# Mutating a minibinder against a bacterial HEPN domain

A phenylalanine, set beside a histidine in one of the target's helices, stands out in a site otherwise rich in leucines and charged side chains. The target was a HEPN domain-containing protein from Pseudomonadota, possibly just one domain of it, and the binder was a helical miniprotein of 64 residues. Nothing here was measured: the structures were predicted, and each mutation's effect was judged from the computed interface.

Target: MTPALEEAHRLLRLALRDQDTFDLLRPLPKASVAALGFHAQQAIEKALKAVCVRRSMEVRRTHDLAALAHALLEDGVALPVSVDEFRTLNPFAVEYRYDDEIASSMTREDLDGLLSPVLSWAKQQLES

Starting binder: DRDELRAELYRAIYASGEIFDEDIVDFLEREADIIIDEGPDSEEIIEQIIANFRDDRDDFYRRQ

This is the structural model for those sequences.
């Protein structure tokens, strides 16, 4: 296994751990959408970076999911959801404040609706 | 011991402050209190959350 492939699989493992945390918190009524969104954003960030590394792309230190997604599109990679859908998660890790109004329109189902297909897509990208 | 788990969770979140904005860290500390005080009785769930924060911090310092 090449060093790039090894690093990509390491990032995917870390993404899956954030997904596991999301899944553990999701049934807790008192866990906020902001907390769930944070872990969904982190999981997707690591998954996007894993695919970038798999493709030998330069990976910048960023929490901006739309920027990562755009870079993949420019490299010819088909995405599981749109760049705008990735952008909806940015506030959870970039601009979050004490109130939850930035994330108030998203539900736990909305978050999982992005998280699950992106993680599945990343697994497929690394297996091929 | 749940008090010991609370202290470990705070330390793990605080250590992540170099990779996240201070506002994000403050928010996570509040959610940690809710999870510890009002969440599941299972210490295994809390331990998994702690481990995830520690892995995030270690990964940040591993990438140069």
């Amino acid at each position: 296994m090449t060093p790039a492939l090894e690093e990509a699989h390491r990032l995917l493992r870390l993404a899956l751990r954030d997904q596991d945390t999301f899944d553990l918190l999701r049934p807790l009524p008192k866990a906020s959408v902001a907390a769930l969104g944070f872990h969904a954003q982190q999981a997707i960030e690591k998954a996007l970076k894993a695919v970038c590394v798999r493709r030998s792309m330069e990976v910048r230190r960023t929490h901006d999911l739309a920027a990562l997604a755009h870079a993949l599109l420019e490299d010819g990679v088909a995405l599981p959801v749109s760049v705008d859908e990735f952008r909806t998660l940015n506030p959870f890790a970039v601009e979050y404040r004490y109130d939850d109004e930035i994330a108030s329109s998203m539900t736990r189902e909305d978050l999982d609706g992005l998280l699950s297909p992106v993680l599945s897509w990343a697994k497929q990208q690394l297996e091929s | 011991d749940r008090d010991e788990l609370r202290a470990e969770l705070y330390r793990a979140i605080y250590a992540s402050g170099e990779i996240f904005d201070e506002d994000i860290v403050d928010f996570l500390e509040r959610e940690a209190d809710i999870i510890i005080d009002e969440g599941p009785d299972s210490e295994e769930i809390i331990e998994q959350i702690i481990a995830n924060f520690r892995d995030d911090r270690d990964d940040f310092y591993r990438r140069q």

## Trial 1

The binder changed from I to V at position 49 and N to L at position 52, both in helix 3, and from Q to M at position 64, its C-terminus. The starting design had no reliable placement on the target, so the old residues had no assignable contacts. The variant scored below it and was equally hard to place.

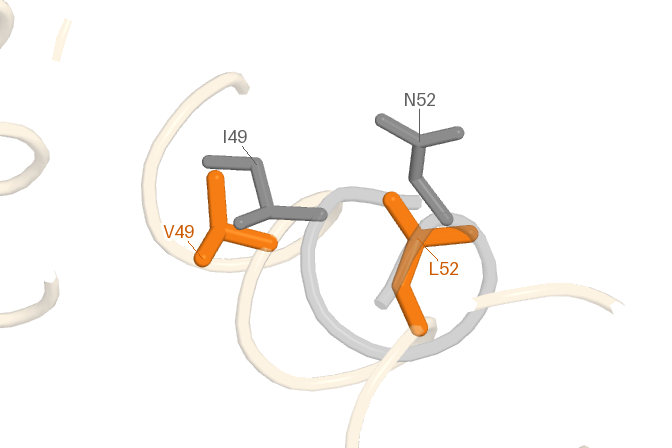
I to V at position 49 and N to L at position 52, with old side chains gray and new ones orange; target residues, blue elsewhere, are too distant to appear. Throughout, dashed lines are the polar contacts of just the one model drawn; the description keeps to bonds found in a majority of the models.

## Trial 2

Helix 3 took Q to W at position 48 and N to H at position 52, two polar residues without known partners. The pair was expected to hurt. The aromatic rings brought no credible docking.

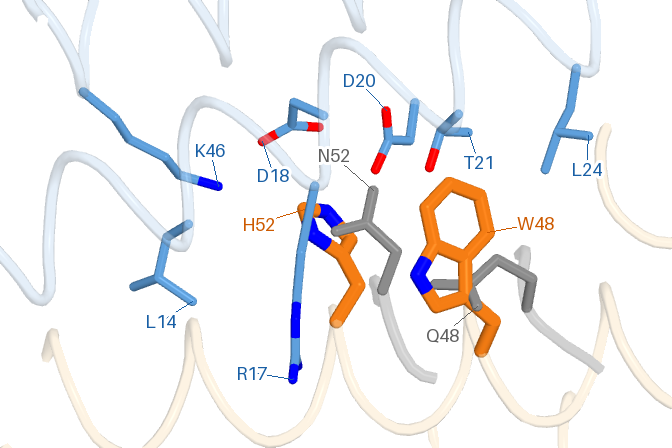
Q to W at position 48 and N to H at position 52, with target L14, R17, T21 and L24.

## Trial 3

D to R at position 23 and E to G at position 31, in helix 2, accompanied I to Y at position 45, in helix 3. This was a poorer predicted binder, still without a defined interface. Glycine may have destabilized its helix.

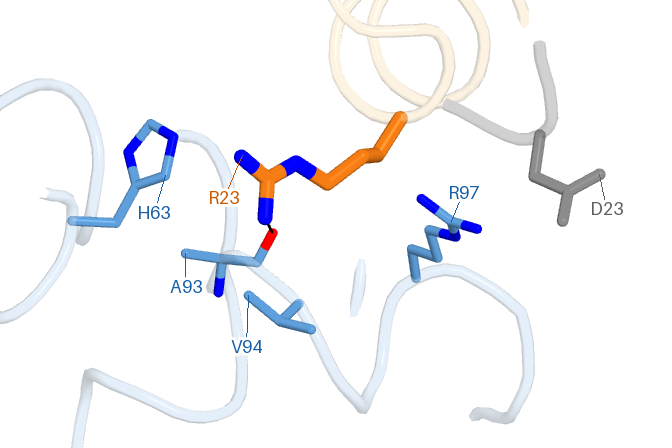
D to R at position 23, with target H63, V94 and R97.

## Trial 4

Helix 3 received two conservative mutations, I to L at position 45 and D to N at position 56. The predicted outcome was essentially unchanged, and the starting design remained the running best.

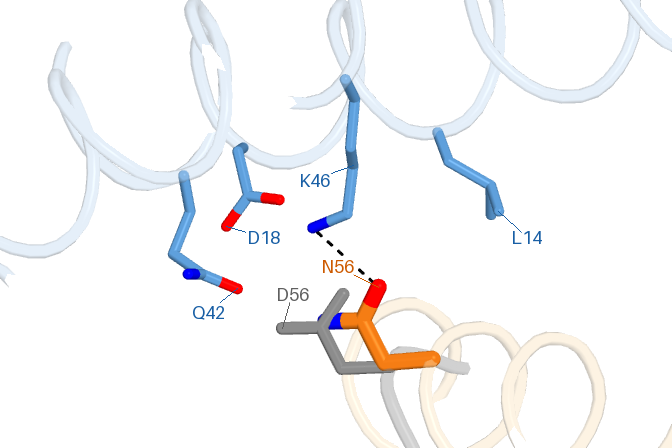
D to N at position 56, with target L14, D18 and K46.

## Trial 5

D to H at position 59 replaced an acid late in helix 3. It made little difference to the prediction, and the binder's position stayed uncertain.

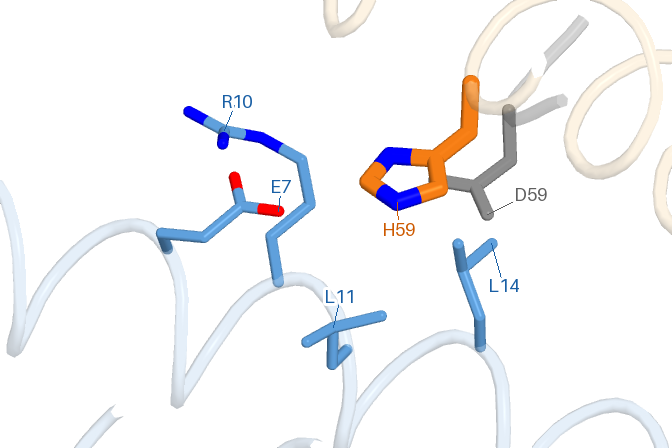
D to H at position 59, with target R10, L11 and L14.

## Trial 6

Helix 2 gained aromatic bulk through F to W at position 27 and E to F at position 38. The result scored below the starting design, with no dependable contacts to explain why.

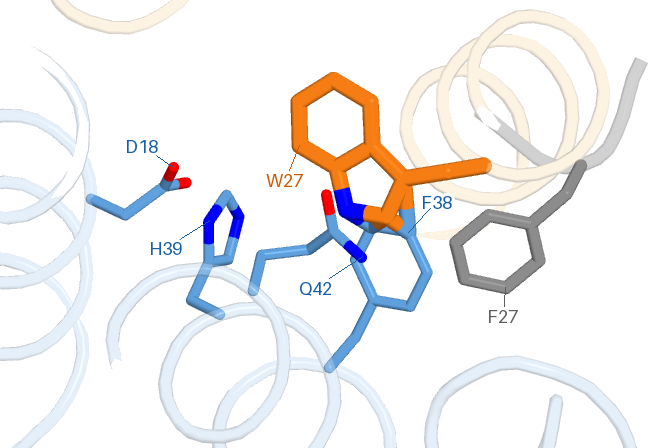
F to W at position 27, with target F38, H39 and Q42.

## Trial 7

I to E at position 34, in helix 2, was combined with P to L at position 40, in the following loop, and D to N at position 56. Together they were expected to reduce affinity. Docking remained unresolved, though the near-neutral trial 4, which also carried N56, cast suspicion on the other two.

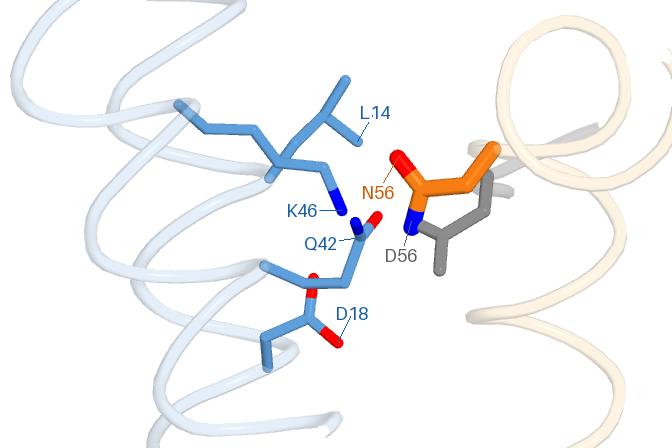
D to N at position 56, with target L14, D18 and Q42.

## Trial 8

The mutations were F to V at position 20, in the loop before helix 2, and R to E at position 30 and E to A at position 38, within that helix. The set was expected to hurt, and no trustworthy complex emerged.

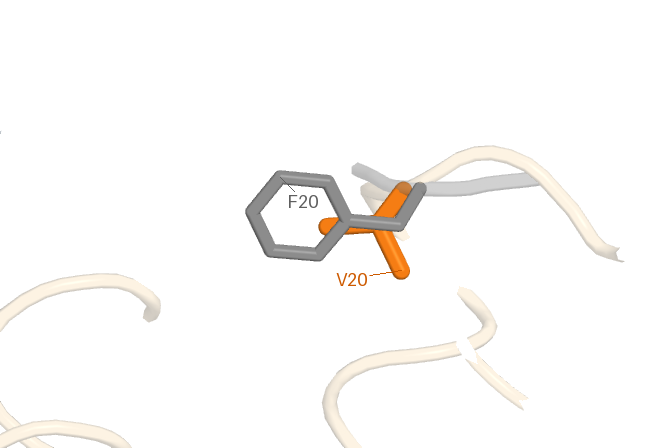
F to V at position 20, with no target residue near enough to draw.

## Trial 9

E to L at position 31 made a charged spot on helix 2 hydrophobic. Predicted binding weakened. With neither design reliably docked, the reason stayed hidden.

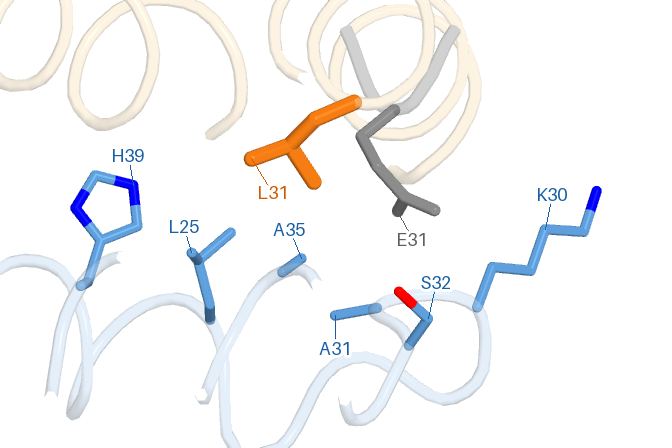
E to L at position 31, with target L25, A35 and H39.

## Trial 10

F to W at position 27 returned, now with E to W at position 38. The variant was a poorer predicted binder. As in trial 6, large rings at these positions failed to settle the binder on the target.

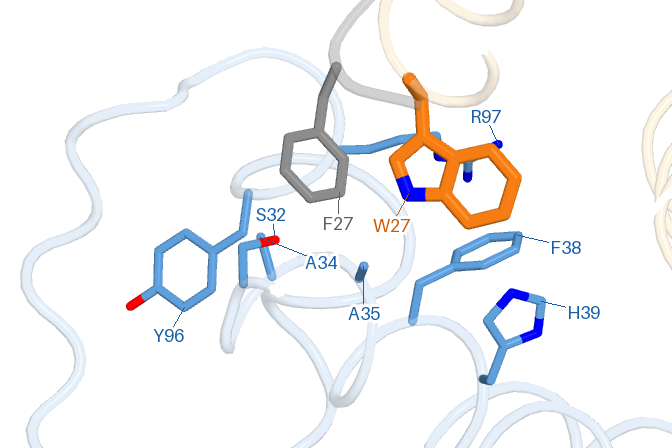
F to W at position 27, with target A34, A35, F38 and R97.

## Trial 11

R to M at position 30 and E to V at position 31 removed neighboring charges from helix 2, while R to E at position 62 reversed one in helix 3. The combination scored below the starting design and left no contacts to interpret.

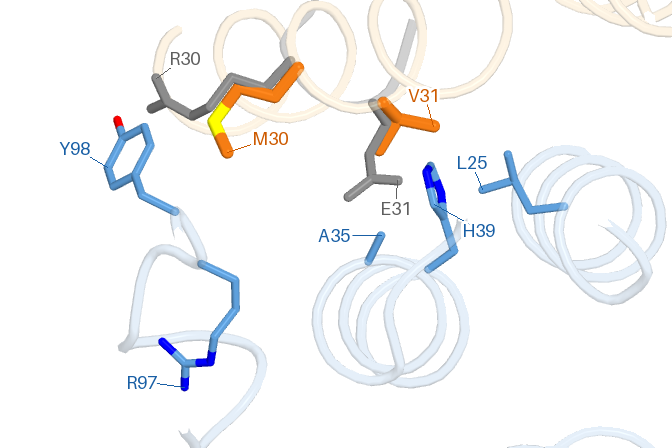
R to M at position 30 and E to V at position 31, with target L25, H39 and Y98.

## Trial 12

Two aspartates in helix 3, neither with established contacts, were lengthened: D to Q at position 56 and D to E at position 58. The modelled interface improved, and this became the running best.

The binder now docked convincingly. Its Q56 lay against target L14 and hydrogen bonded to that residue's backbone and to target D18 and K46, whereas E58 found no consistent partner. A neutral amide can serve both an acid and a base, and glutamine reaches farther than the asparagine tried earlier. That made Q56 the likelier contributor, although it was never tested alone.

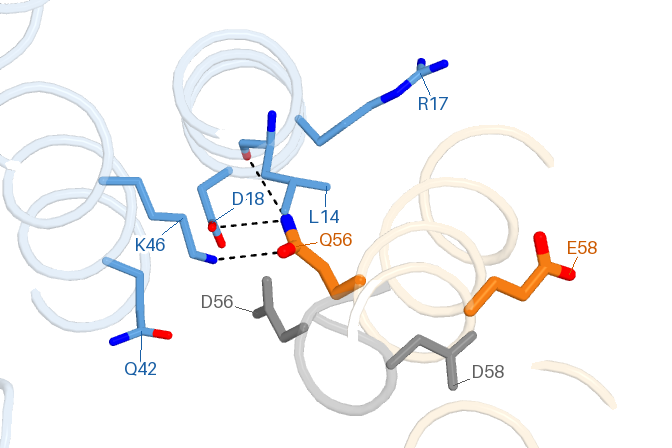
D to Q at position 56 and D to E at position 58, with target L14, D18 and K46.

## Trial 13

R to N at position 63 shortened a residue at the end of helix 3. The arginine had formed a salt bridge with target E7 and rested against target R10, despite their like charges. The mutation was expected to reduce affinity, and the docking became uncertain again. Asparagine was probably too short to maintain those contacts.

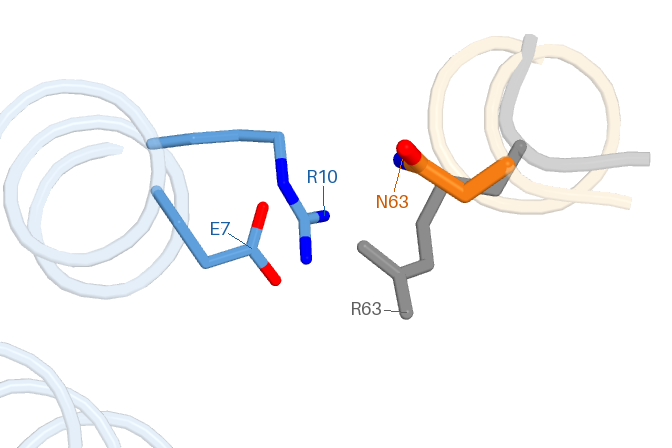
R to N at position 63, with target E7 and R10.

## Trial 14

Helix 2 took F to H at position 27 and E to K at position 38. The phenylalanine had covered target A34 and A35, and the glutamate had lain along target K30 in a salt bridge. The modelled interface deteriorated sharply, leaving no reliable placement. A polar ring over alanines and a lysine facing a lysine were both plausible causes.

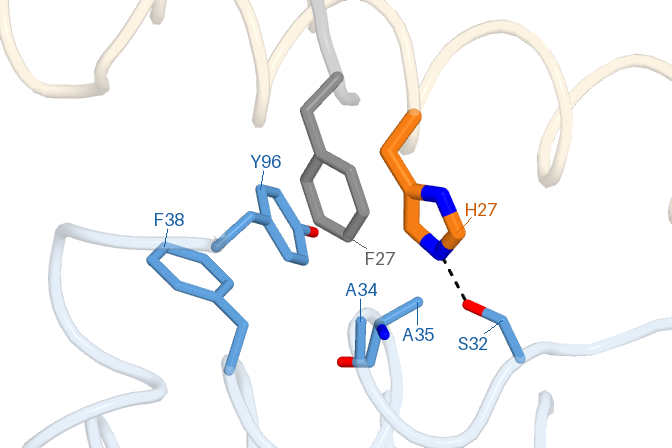
F to H at position 27, with target A34, A35 and F38.

## Trial 15

F to Y at position 27 came with I to S at position 45 and Q to K at position 56. The old residues had touched, respectively, target A34 and A35, target L24, and target L14, D18 and K46. This variant scored far below the running best and lost its defined docking. Added polarity at hydrophobic contacts, or a positive charge near target K46, could have been responsible.

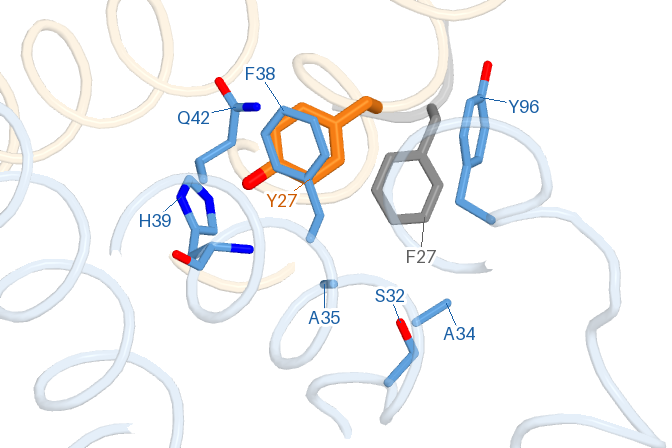
F to Y at position 27, with target A34, A35 and F38.

## Trial 16

Helix 3 received D to Y at position 59, R to H at position 62 and R to Y at position 63. Binder D59 had contacted target L14 and paired with target R10, R62 had lacked a regular partner, and R63 had engaged target E7 and R10. The new set was expected to enhance affinity and was carried forward.

Binder Y59 nestled among target L11, L14, K46 and K49, hydrogen bonding to E45 and K49. Binder Y63 lay on target E7 and L11 and hydrogen bonded to target R10 and, through its backbone, K49. Binder H62 only grazed target R61. Elsewhere, binder F20 left target Q42, binder N52 lost its bond to the target R17 backbone, and binder Q64 gained a backbone bond to target R61. Tyrosine seemed well suited here, with a ring to cover leucines and a hydroxyl for the surrounding charges, but the three mutations were not separated.

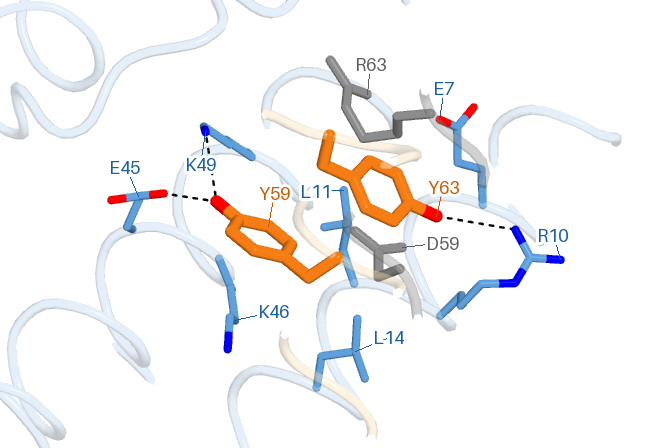
D to Y at position 59 and R to Y at position 63, with target E7, L11, L14, E45 and K49.

## Trial 17

D to A at position 41 altered a residue between helices 2 and 3 that had made no lasting target contact. The variant was a poorer predicted binder. Its A41 touched target L24 and its H62 gained a backbone bond to target R61, so the contacts did not explain the decline. The aspartate may have supported the loop's shape.

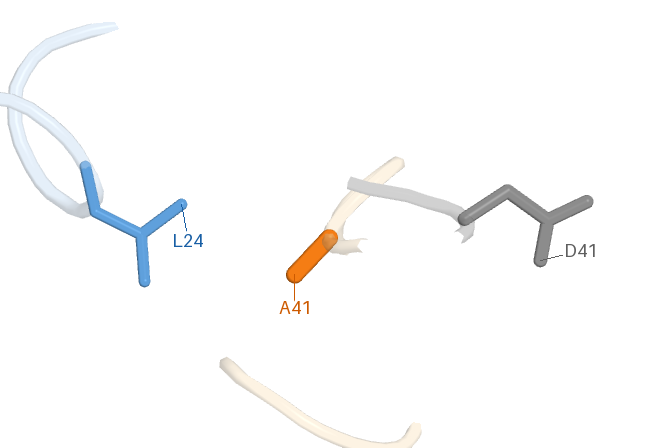
D to A at position 41, with target L24.

## Trial 18

I to T at position 24 changed a helix 2 residue that had leaned on target F38 and R97. The modelled interface improved greatly, making this the running best.

The threonine gave up target F38 but stayed against R97 and added a hydrogen bond to it. Binder E38 also reached target L28, Y63 reached target V59, and H62 formed a backbone bond to target R61. A smaller, hydroxyl-bearing side chain probably suited the arginine better and may have let the whole binder seat more closely.

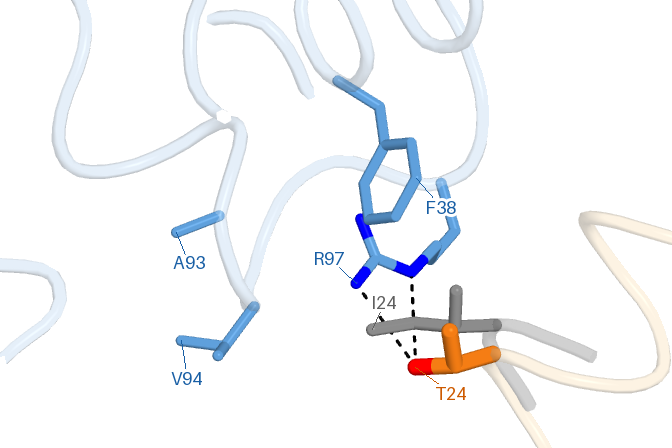
I to T at position 24, with target F38, V94 and R97.

## Trial 19

E to P at position 22, early in helix 2, was paired with Y to N at position 63. The glutamate had no stable target contact. The tyrosine had packed against target E7, L11 and V59, with a hydrogen bond to E7 and a backbone bond to K49. The pair was expected to hurt badly.

Binder P22 remained unengaged, and N63 merely brushed target E7, R10, L11 and R61. Binder Q56 regained bonds to target L14 and D18, but binder R30, I34 and E38 lost contacts with target Y98, A31 and L28, respectively. As in trial 13, asparagine looked too small, though the proline may also have disturbed helix 2.

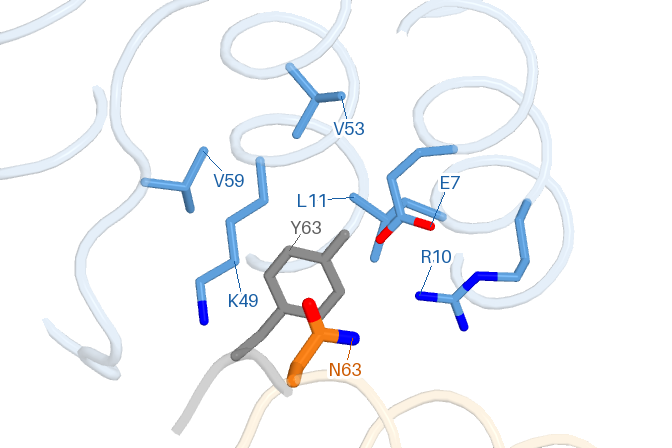
Y to N at position 63, with target E7, L11, K49 and V59.

## The best design

The design from trial 18 was best overall, a far better predicted binder than the start, with a confidently modelled interface. It carried T24, Q56, E58, Y59, H62 and Y63.

Final binder: DRDELRAELYRAIYASGEIFDEDTVDFLEREADIIIDEGPDSEEIIEQIIANFRDQREYFYHYQ

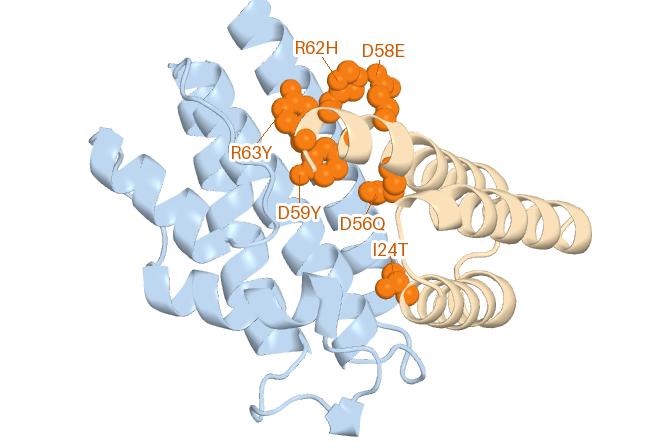
The final complex, with the target pale blue, the binder pale orange and the mutated side chains as orange spheres.

## What this target wants

The predictions favored a binder gripping with two helices. On helix 2, they favored a small hydrogen-bonding residue at position 24 beside target R97. The best design also kept F27 over target A34, A35 and F38, R30 bonded to target R97 and Y98, E31 bonded to target H39, and E38 paired with target K30. Binder I34, I35 and I49 covered the patch formed by target L24, L25 and L28.

On helix 3, they favored a long neutral amide at position 56, facing target K46, and tyrosines at positions 59 and 63, whose rings covered the leucine patch at target L11 and L14 while their hydroxyls met nearby charges.

Single mutations argued against asparagine at position 63, alanine at position 41 and, in the undocked starting design, leucine at position 31. Replacing F27 or E38, or placing lysine at position 56, was also disfavored in the predictions, but only ever in combination with other mutations.